# Side-chain replacements in a minibinder against a zinc ribbon protein

The target is a zinc ribbon domain-containing protein from Gemmatimonadota, and the sequence here may be just one domain of it. The binding site is mostly beta strand, with some adjoining loops.

Target sequence: MSDLIGHCPNCQTSIRSDHPYAWCSKCGAPLPAELKAGLNLPATAKPVERKITGPQVGFRVFSSGMLSWEELFADAARFASSVGRDQLINISHSEDDNEGVVTVWYWR

Starting minibinder, 66 residues: GPPYAIDYLLEGEARPIGEKEELLVFYFKKEGEDKVKSFKRLLLKQIEEASKITGIKFYVEFIFVN

In silico complex, binder last:
Amino acid sequence: MSDLIGHCPNCQTSIRSDHPYAWCSKCGAPLPAELKAGLNLPATAKPVERKITGPQVGFRVFSSGMLSWEELFADAARFASSVGRDQLINISHSEDDNEGVVTVWYWR
Amino acid sequence: GPPYAIDYLLEGEARPIGEKEELLVFYFKKEGEDKVKSFKRLLLKQIEEASKITGIKFYVEFIFVN
């Protein structure tokens, strides 16, 4: 049973005593100290001191056991082309014995 | 064929939370929690690289939902 602690100041969603983050789960805004005082946050939660609008990074993850590497890279390249050269940051690839993951990173 | 880790990924998003700080949130189906360990590790490596390239500090959350 959880108690209502308050509301997110950015999006007004209810914040209850069992909320597990230092930020609003709906909008991502950092919670003010008054709301955080009513929470039992894990030690690894990171508070954000202020909200600042700045450059935003977007990403799209490509992975599949059904596609060949050639098909996965082609899909990633197609998406990267649709983003545009000025917005593209990087195309990452990593893999292990079980999985391969390709991610396109871009400025939004 | 057998389910793959990507089949358990419901959503990934990035939320700016400060100057040069972003929260990356990955939502997975709860039944995949013990099947996405490798996938999560590979993502974390890529996120660290993206952090170095952009100068942005990323906070990462993996959320498992029913």

All structures and outcomes here are model predictions, so experiments might show different effects on binding. Each variant is made from the best design so far, called the baseline, and compared with it.

## E19Q

What follows from removing a negative charge in a binder loop?

Prediction: Predicted affinity is about the same, and the baseline stays. Glu19 has no persistent partner, and Gln19 only grazes target Thr53 as the binder shifts. The charge appears to matter little here.

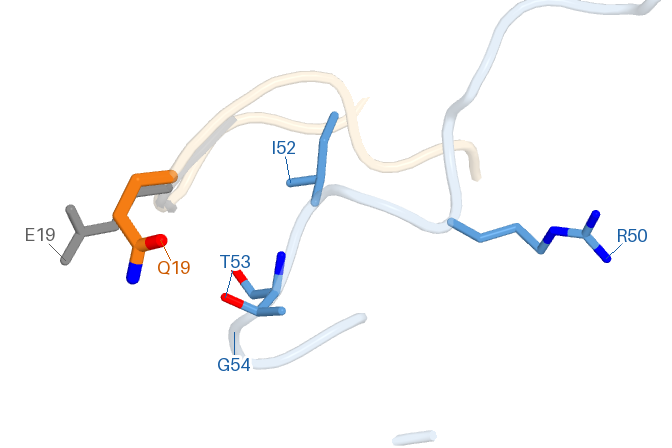
E19Q near target Arg50, Ile52, Thr53 and Gly54, with the old side chain gray, the new one orange and the target's residues blue. Here and below, any dashes link polar atoms that lie close in one sampled model; the description keeps to bonds found in a majority of the models.

## E22W

How does tryptophan fare in place of glutamate in the binder's second strand?

Prediction: The variant underperforms by a wide margin in silico and is dropped. Glu22 lies against target Gln56 and Val57 and hydrogen-bonds to the Val57 backbone. With Trp22, the binder cannot be placed reliably. The bulky ring probably forfeits that bond and may crowd the target strand.

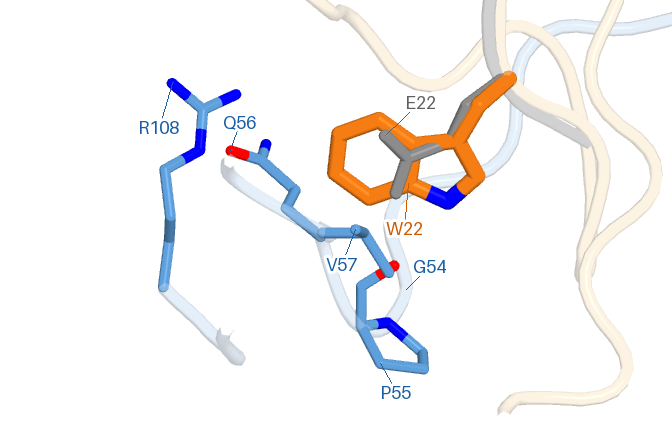
E22W overlaid on the earlier pose, near target Gln56, Val57 and Arg108.

## A50G

What happens when this position in the binder's helix loses its methyl group?

Prediction: Predicted affinity is lower, so Ala50 stays. Alanine rests against target Trp105, whereas the glycine variant has no dependable binding arrangement. Glycine removes a small hydrophobic contact and tends to destabilize helices, and either could explain the loss.

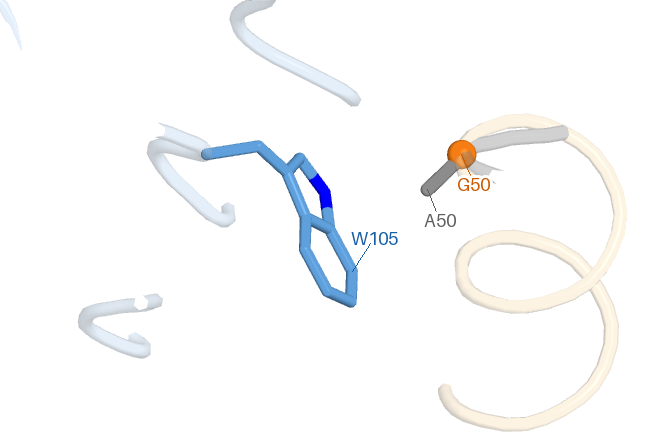
A50G overlaid on the earlier pose, beside target Trp105.

## G12E + F58Y

How does adding a charge to the binder's first strand and a hydroxyl to its third turn out?

Prediction: The pair underperforms in silico and is discarded. In the baseline, Gly12 brushes target Phe59 and Phe58 meets target Val57. The variant's placement is uncertain. Either polar addition might sit poorly by its nonpolar neighbor, but their effects cannot be separated.

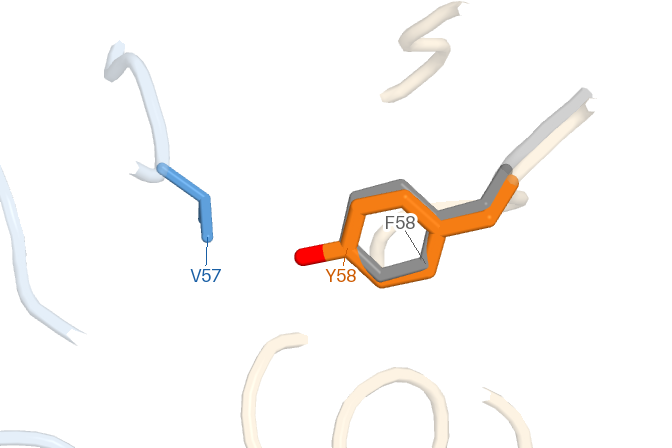
F58Y overlaid on the earlier pose, beside target Val57.

## Y4R

What does arginine do in the loop near the binder's N-terminus?

Prediction: Predicted affinity hardly changes, and Tyr4 stays. Tyrosine covers target Gly65 and Met66, while arginine keeps only Gly65. The binder moves, and its Phe39 gains a backbone hydrogen bond to target Glu99. An aromatic ring seems dispensable at position 4.

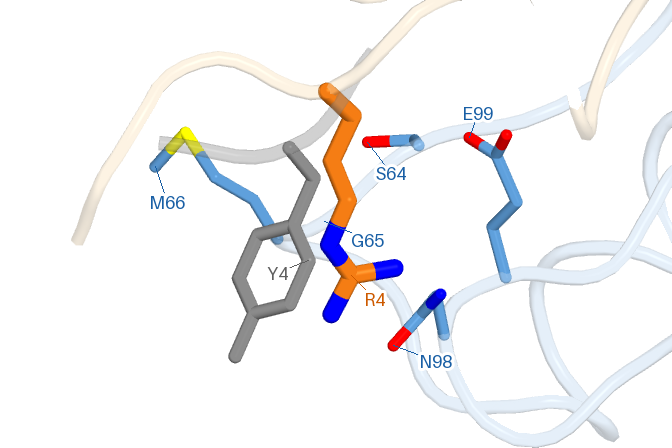
Y4R near target Gly65, Met66 and Glu99.

## R15I

How does isoleucine compare with arginine in the binder's first strand?

Prediction: R15I outperforms in silico and becomes the baseline. Arg15 only skims target Trp23, and Ile15 has no consistent partner. As the binder repositions, its Gln46 gains side-chain packing with target Val101 and its Tyr4 loses target Met66. These contacts do not clearly explain the gain, though isoleucine's preference for strands may help.

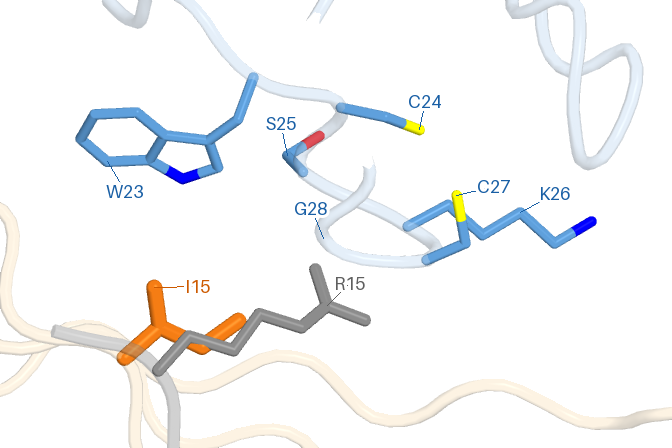
R15I beside the target stretch from Trp23 to Gly28.

## L23A + L42F

What comes of shrinking a leucine in the binder's second strand and making one in its helix aromatic?

Prediction: Predicted affinity is essentially level, and neither replacement is kept. Ala23 gives up leucine's contact with target Trp23. Phe42 still meets target Ser94, Glu95, Asp96 and Val101, but loses Glu99 and a backbone hydrogen bond to Ser94. Binder Ser38 and Arg41 lose their polar links to target Asp96, and binder Gln46 its bond to target Ser92. The contacts do not reveal why these losses are tolerated.

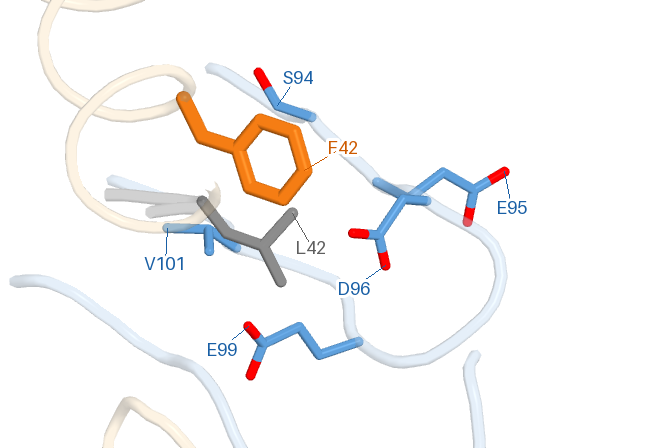
L42F among target Ser94, Glu95, Asp96, Glu99 and Val101.

## E13Q

What is the effect of neutralizing this glutamate in the binder's first strand?

Prediction: The variant performs on a par with the baseline in silico and is not adopted. Both side chains make only glancing contact with target Phe59, which suggests that the charge contributes little.

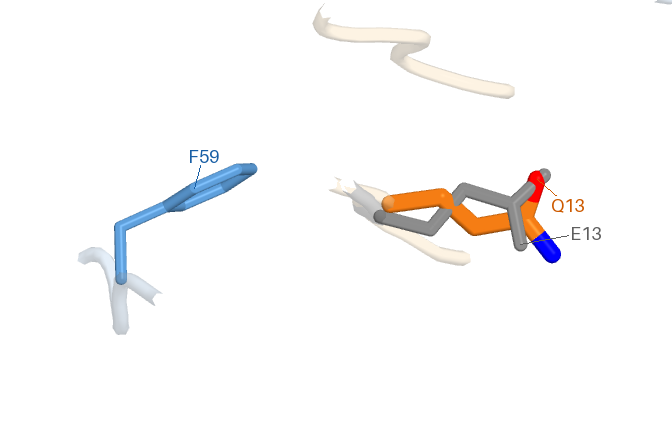
E13Q beside target Phe59, with the old binder overlaid on the new pose.

## Y4I + A14Y

How does the binder respond to isoleucine in its N-terminal loop and tyrosine in its first strand?

Prediction: Predicted affinity is far lower, and the baseline stands. Tyr4 touches target Gly65, while Ala14 nestles against target Phe59 and makes a backbone hydrogen bond to target Arg108. The variant yields no trustworthy complex. Since position 4 tolerates arginine, crowding by Tyr14 is the likelier cause, but it is not tested alone.

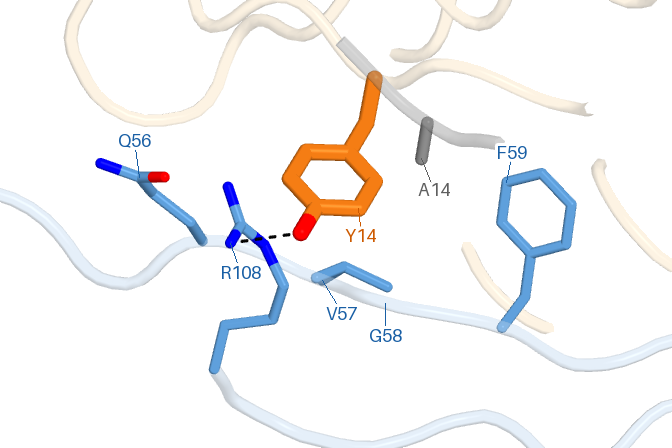
A14Y near target Gln56, Phe59 and Arg108.

## Q46H

What does histidine do in place of glutamine in the binder's helix?

Prediction: Predicted affinity is higher, and His46 is carried forward. Gln46 hydrogen-bonds to target Ser92, Ser94, Thr103 and the Val101 backbone. His46 keeps the Ser94 and Thr103 bonds, adds one to the Ser94 backbone, and spreads across target Ser92 to Ser94 and Val101 to Thr103. Binder Glu49 now bonds to target Ser92, although binder Leu42 loses its backbone bond to Ser94. A flat, polar ring plausibly suits this hydroxyl-rich surface by combining packing with hydrogen bonding.

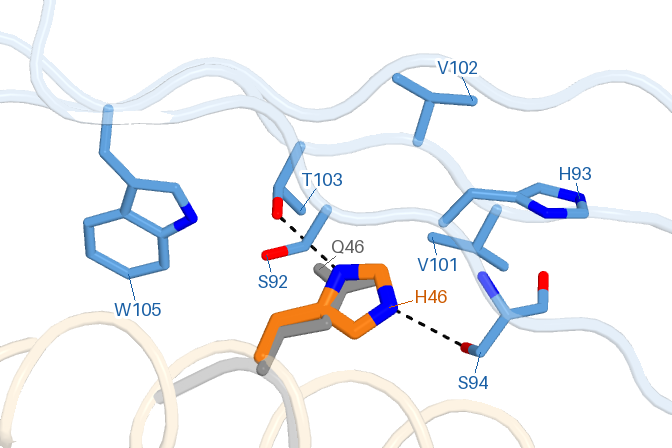
Q46H near target Ser92, His93, Ser94, Val101 and Thr103, with the old binder overlaid on the new pose.

## Y4W

What follows from a larger ring in the binder's N-terminal loop?

Prediction: There is little change in predicted affinity, so Tyr4 remains. Both rings lie against target Gly65 and Met66, and the extra surface seems to find no further partner. A new contact between binder Glu61 and target Trp23 brings no evident benefit.

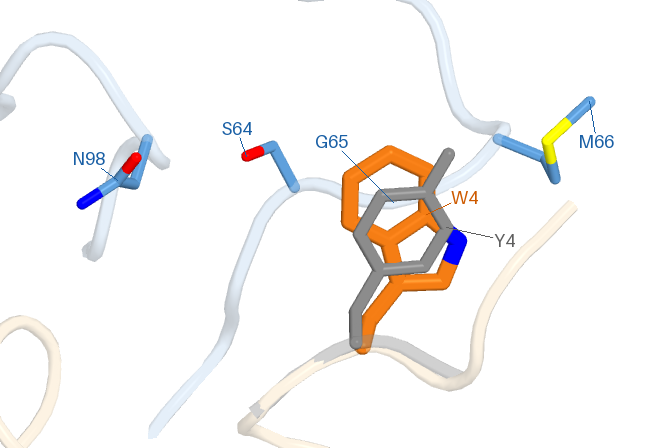
Y4W near target Gly65 and Met66, with the old binder overlaid on the new pose.

## Y4E + E19Q

How does adding a negative charge to one binder loop and removing it from another play out?

Prediction: This variant underperforms in silico and is set aside. Glu4 loses tyrosine's hold on target Gly65 and Met66, and Gln19 loses light contact with target Thr53 to Pro55. The binder shifts, bringing its Ile17 to target Trp23 and its Ser38 to target Glu99. E19Q alone is neutral on an earlier baseline, so suspicion falls on Glu4, without proof.

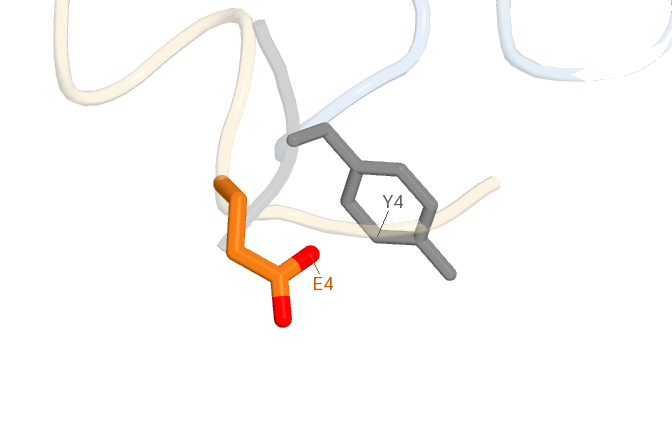
Y4E with the old binder overlaid on the new pose and no target residue close enough to draw.

## H46T + F58L

What happens when rings in the binder's helix and third strand give way to smaller side chains?

Prediction: Predicted affinity falls lower than the baseline's, and both rings stay. Thr46 hydrogen-bonds to target Ser92 and Thr103 but lacks histidine's reach to Ser94, Val101 and Val102. Leu58 leaves target Val57 and only grazes Trp105. Despite new contacts from binder Ser38 and Phe39 in the shifted complex, lost coverage at either position could account for the decline.

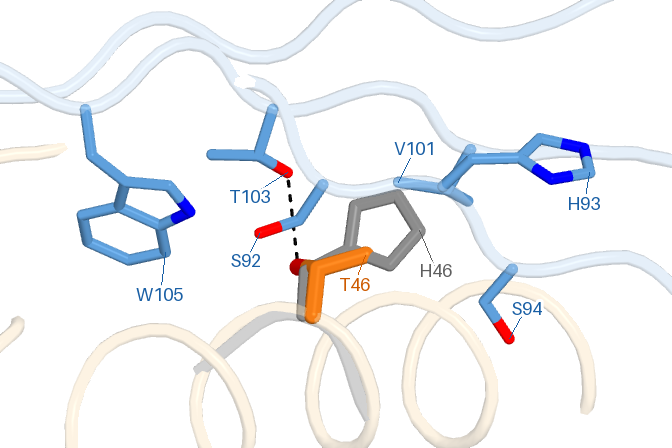
H46T near target Ser92, Ser94, Val101 and Thr103, with the old binder overlaid on the new pose.

## P16R

How does arginine compare with proline in the binder's first strand?

Prediction: P16R underperforms in silico and is not kept. Arg16 retains proline's contacts with target Ile52 and Gln56 and hydrogen-bonds to the target backbone at Thr53, Gly54 and Pro55. The binder moves, and its Ala14 gains a backbone bond to target Gln56. These added contacts leave the loss unexplained.

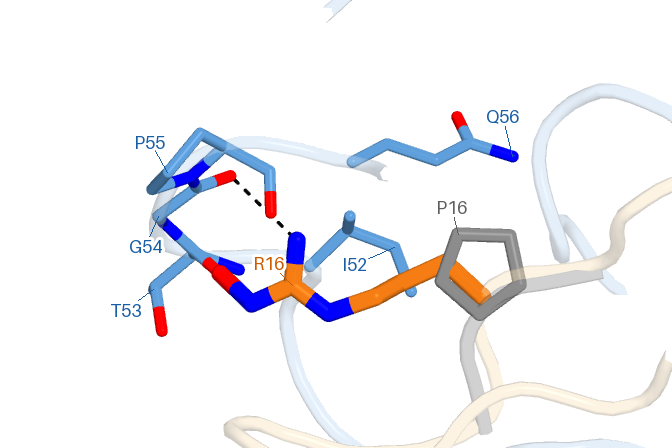
P16R along target Ile52 to Gln56, with the old binder overlaid on the new pose.

## A14D

What does an acidic side chain do at this position in the binder's first strand?

Prediction: Predicted affinity is much lower, so Ala14 stays. Alanine contacts target Phe59 and bonds through its backbone to target Arg108, but with aspartate no reliable arrangement emerges. Together with the Tyr14 variant, this suggests a tight spot that favors a small, nonpolar residue, despite the positive charge nearby.

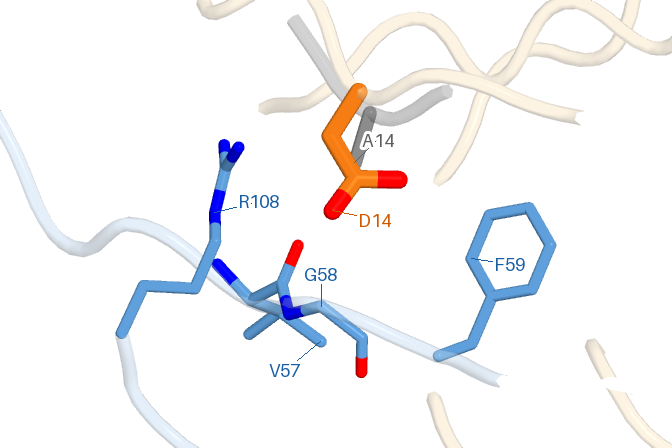
A14D overlaid on the earlier pose, near target Phe59 and Arg108.

## P16R + L42H

How does arginine in the binder's first strand fare alongside histidine in its helix?

Prediction: The pair outperforms in silico and becomes the baseline. Arg16 again meets target Ile52 and Gln56, bonding to the Pro55 backbone. Leu42 contacts target Ser94, Glu95 and Val101; His42 keeps these, reaches Asp96 and Glu99, and hydrogen-bonds to Ser94 and Asp96. In the adjusted complex, binder Ala14 bonds to target Gln56 and binder Ser38 to target Glu99, while His46 loses packing with target Ser94.

Because P16R alone underperforms on the same baseline, L42H makes the difference, at least with Arg16 present. Histidine probably suits this acidic patch because it can donate hydrogen bonds.

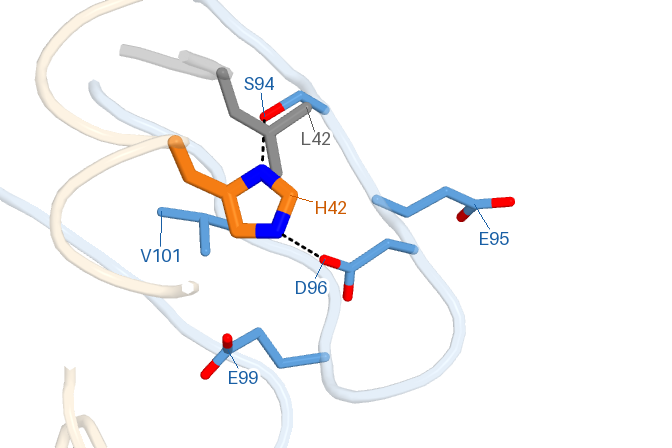
L42H among target Ser94, Glu95, Asp96, Glu99 and Val101.

## L23K + F39I

What results from lysine in the binder's second strand and isoleucine in its helix?

Prediction: The variant has lower predicted affinity and is dropped. The binder shifts, and Lys23 loses leucine's contact with target Trp23. Ile39 keeps a backbone hydrogen bond to target Glu99 but loses phenylalanine's packing against Val61, Glu99 and Val101. Reduced hydrophobic contact is a plausible cause, though neither replacement is isolated.

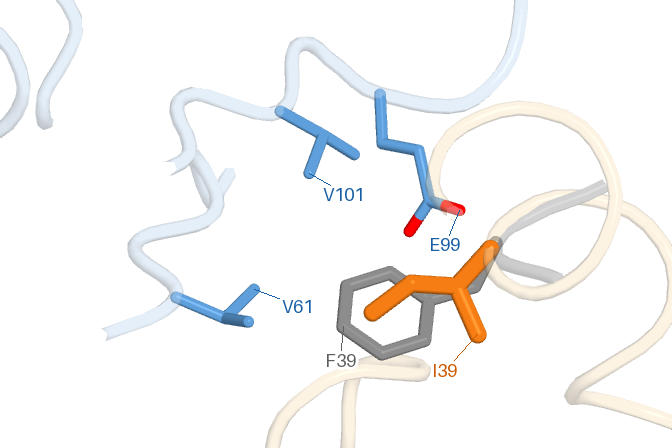
F39I near target Val61, Glu99 and Val101, with the old binder overlaid on the new pose.

## The final design and what the target favors

The best design carries R15I + P16R + L42H + Q46H. It far outperforms the starting binder in silico, with a confidently modelled interface.

Final sequence: GPPYAIDYLLEGEAIRIGEKEELLVFYFKKEGEDKVKSFKRHLLKHIEEASKITGIKFYVEFIFVN

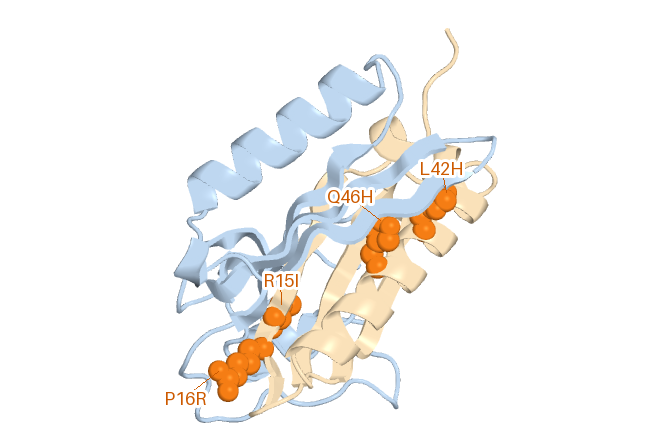
The final complex, with the target pale blue, the binder pale orange and side chains that differ from the start as orange spheres.

The predictions favor polar rings at binder positions 42 and 46, where histidines pack and hydrogen-bond across target Ser92 to Asp96 and Val101 to Thr103. Binder Ser38, Arg41 and Glu49 add polar links around them.

Along target Gln56 to Phe59, the predictions favor glutamate at binder position 22 and a small, nonpolar residue at 14. Isoleucine is preferred to arginine at 15 and meets target Trp23 in the final model. Arg16 has no demonstrated benefit of its own.

Hydrophobic contacts complete the modelled interface. Binder Ala50 lies against target Trp105, and Phe39 and Phe58 seem worth keeping, although they are changed only in pairs. Binder Leu24, Phe26, Leu43, Ile47 and Ile56 cover target Phe59, Val61, Trp105 and Trp107 but go untested.

Binder positions 4, 13 and 19 tolerate some variation. The predictions argue against tryptophan at 22, glycine at 50 and aspartate at 14, and less certainly against tyrosine at 14 and glutamate at 4.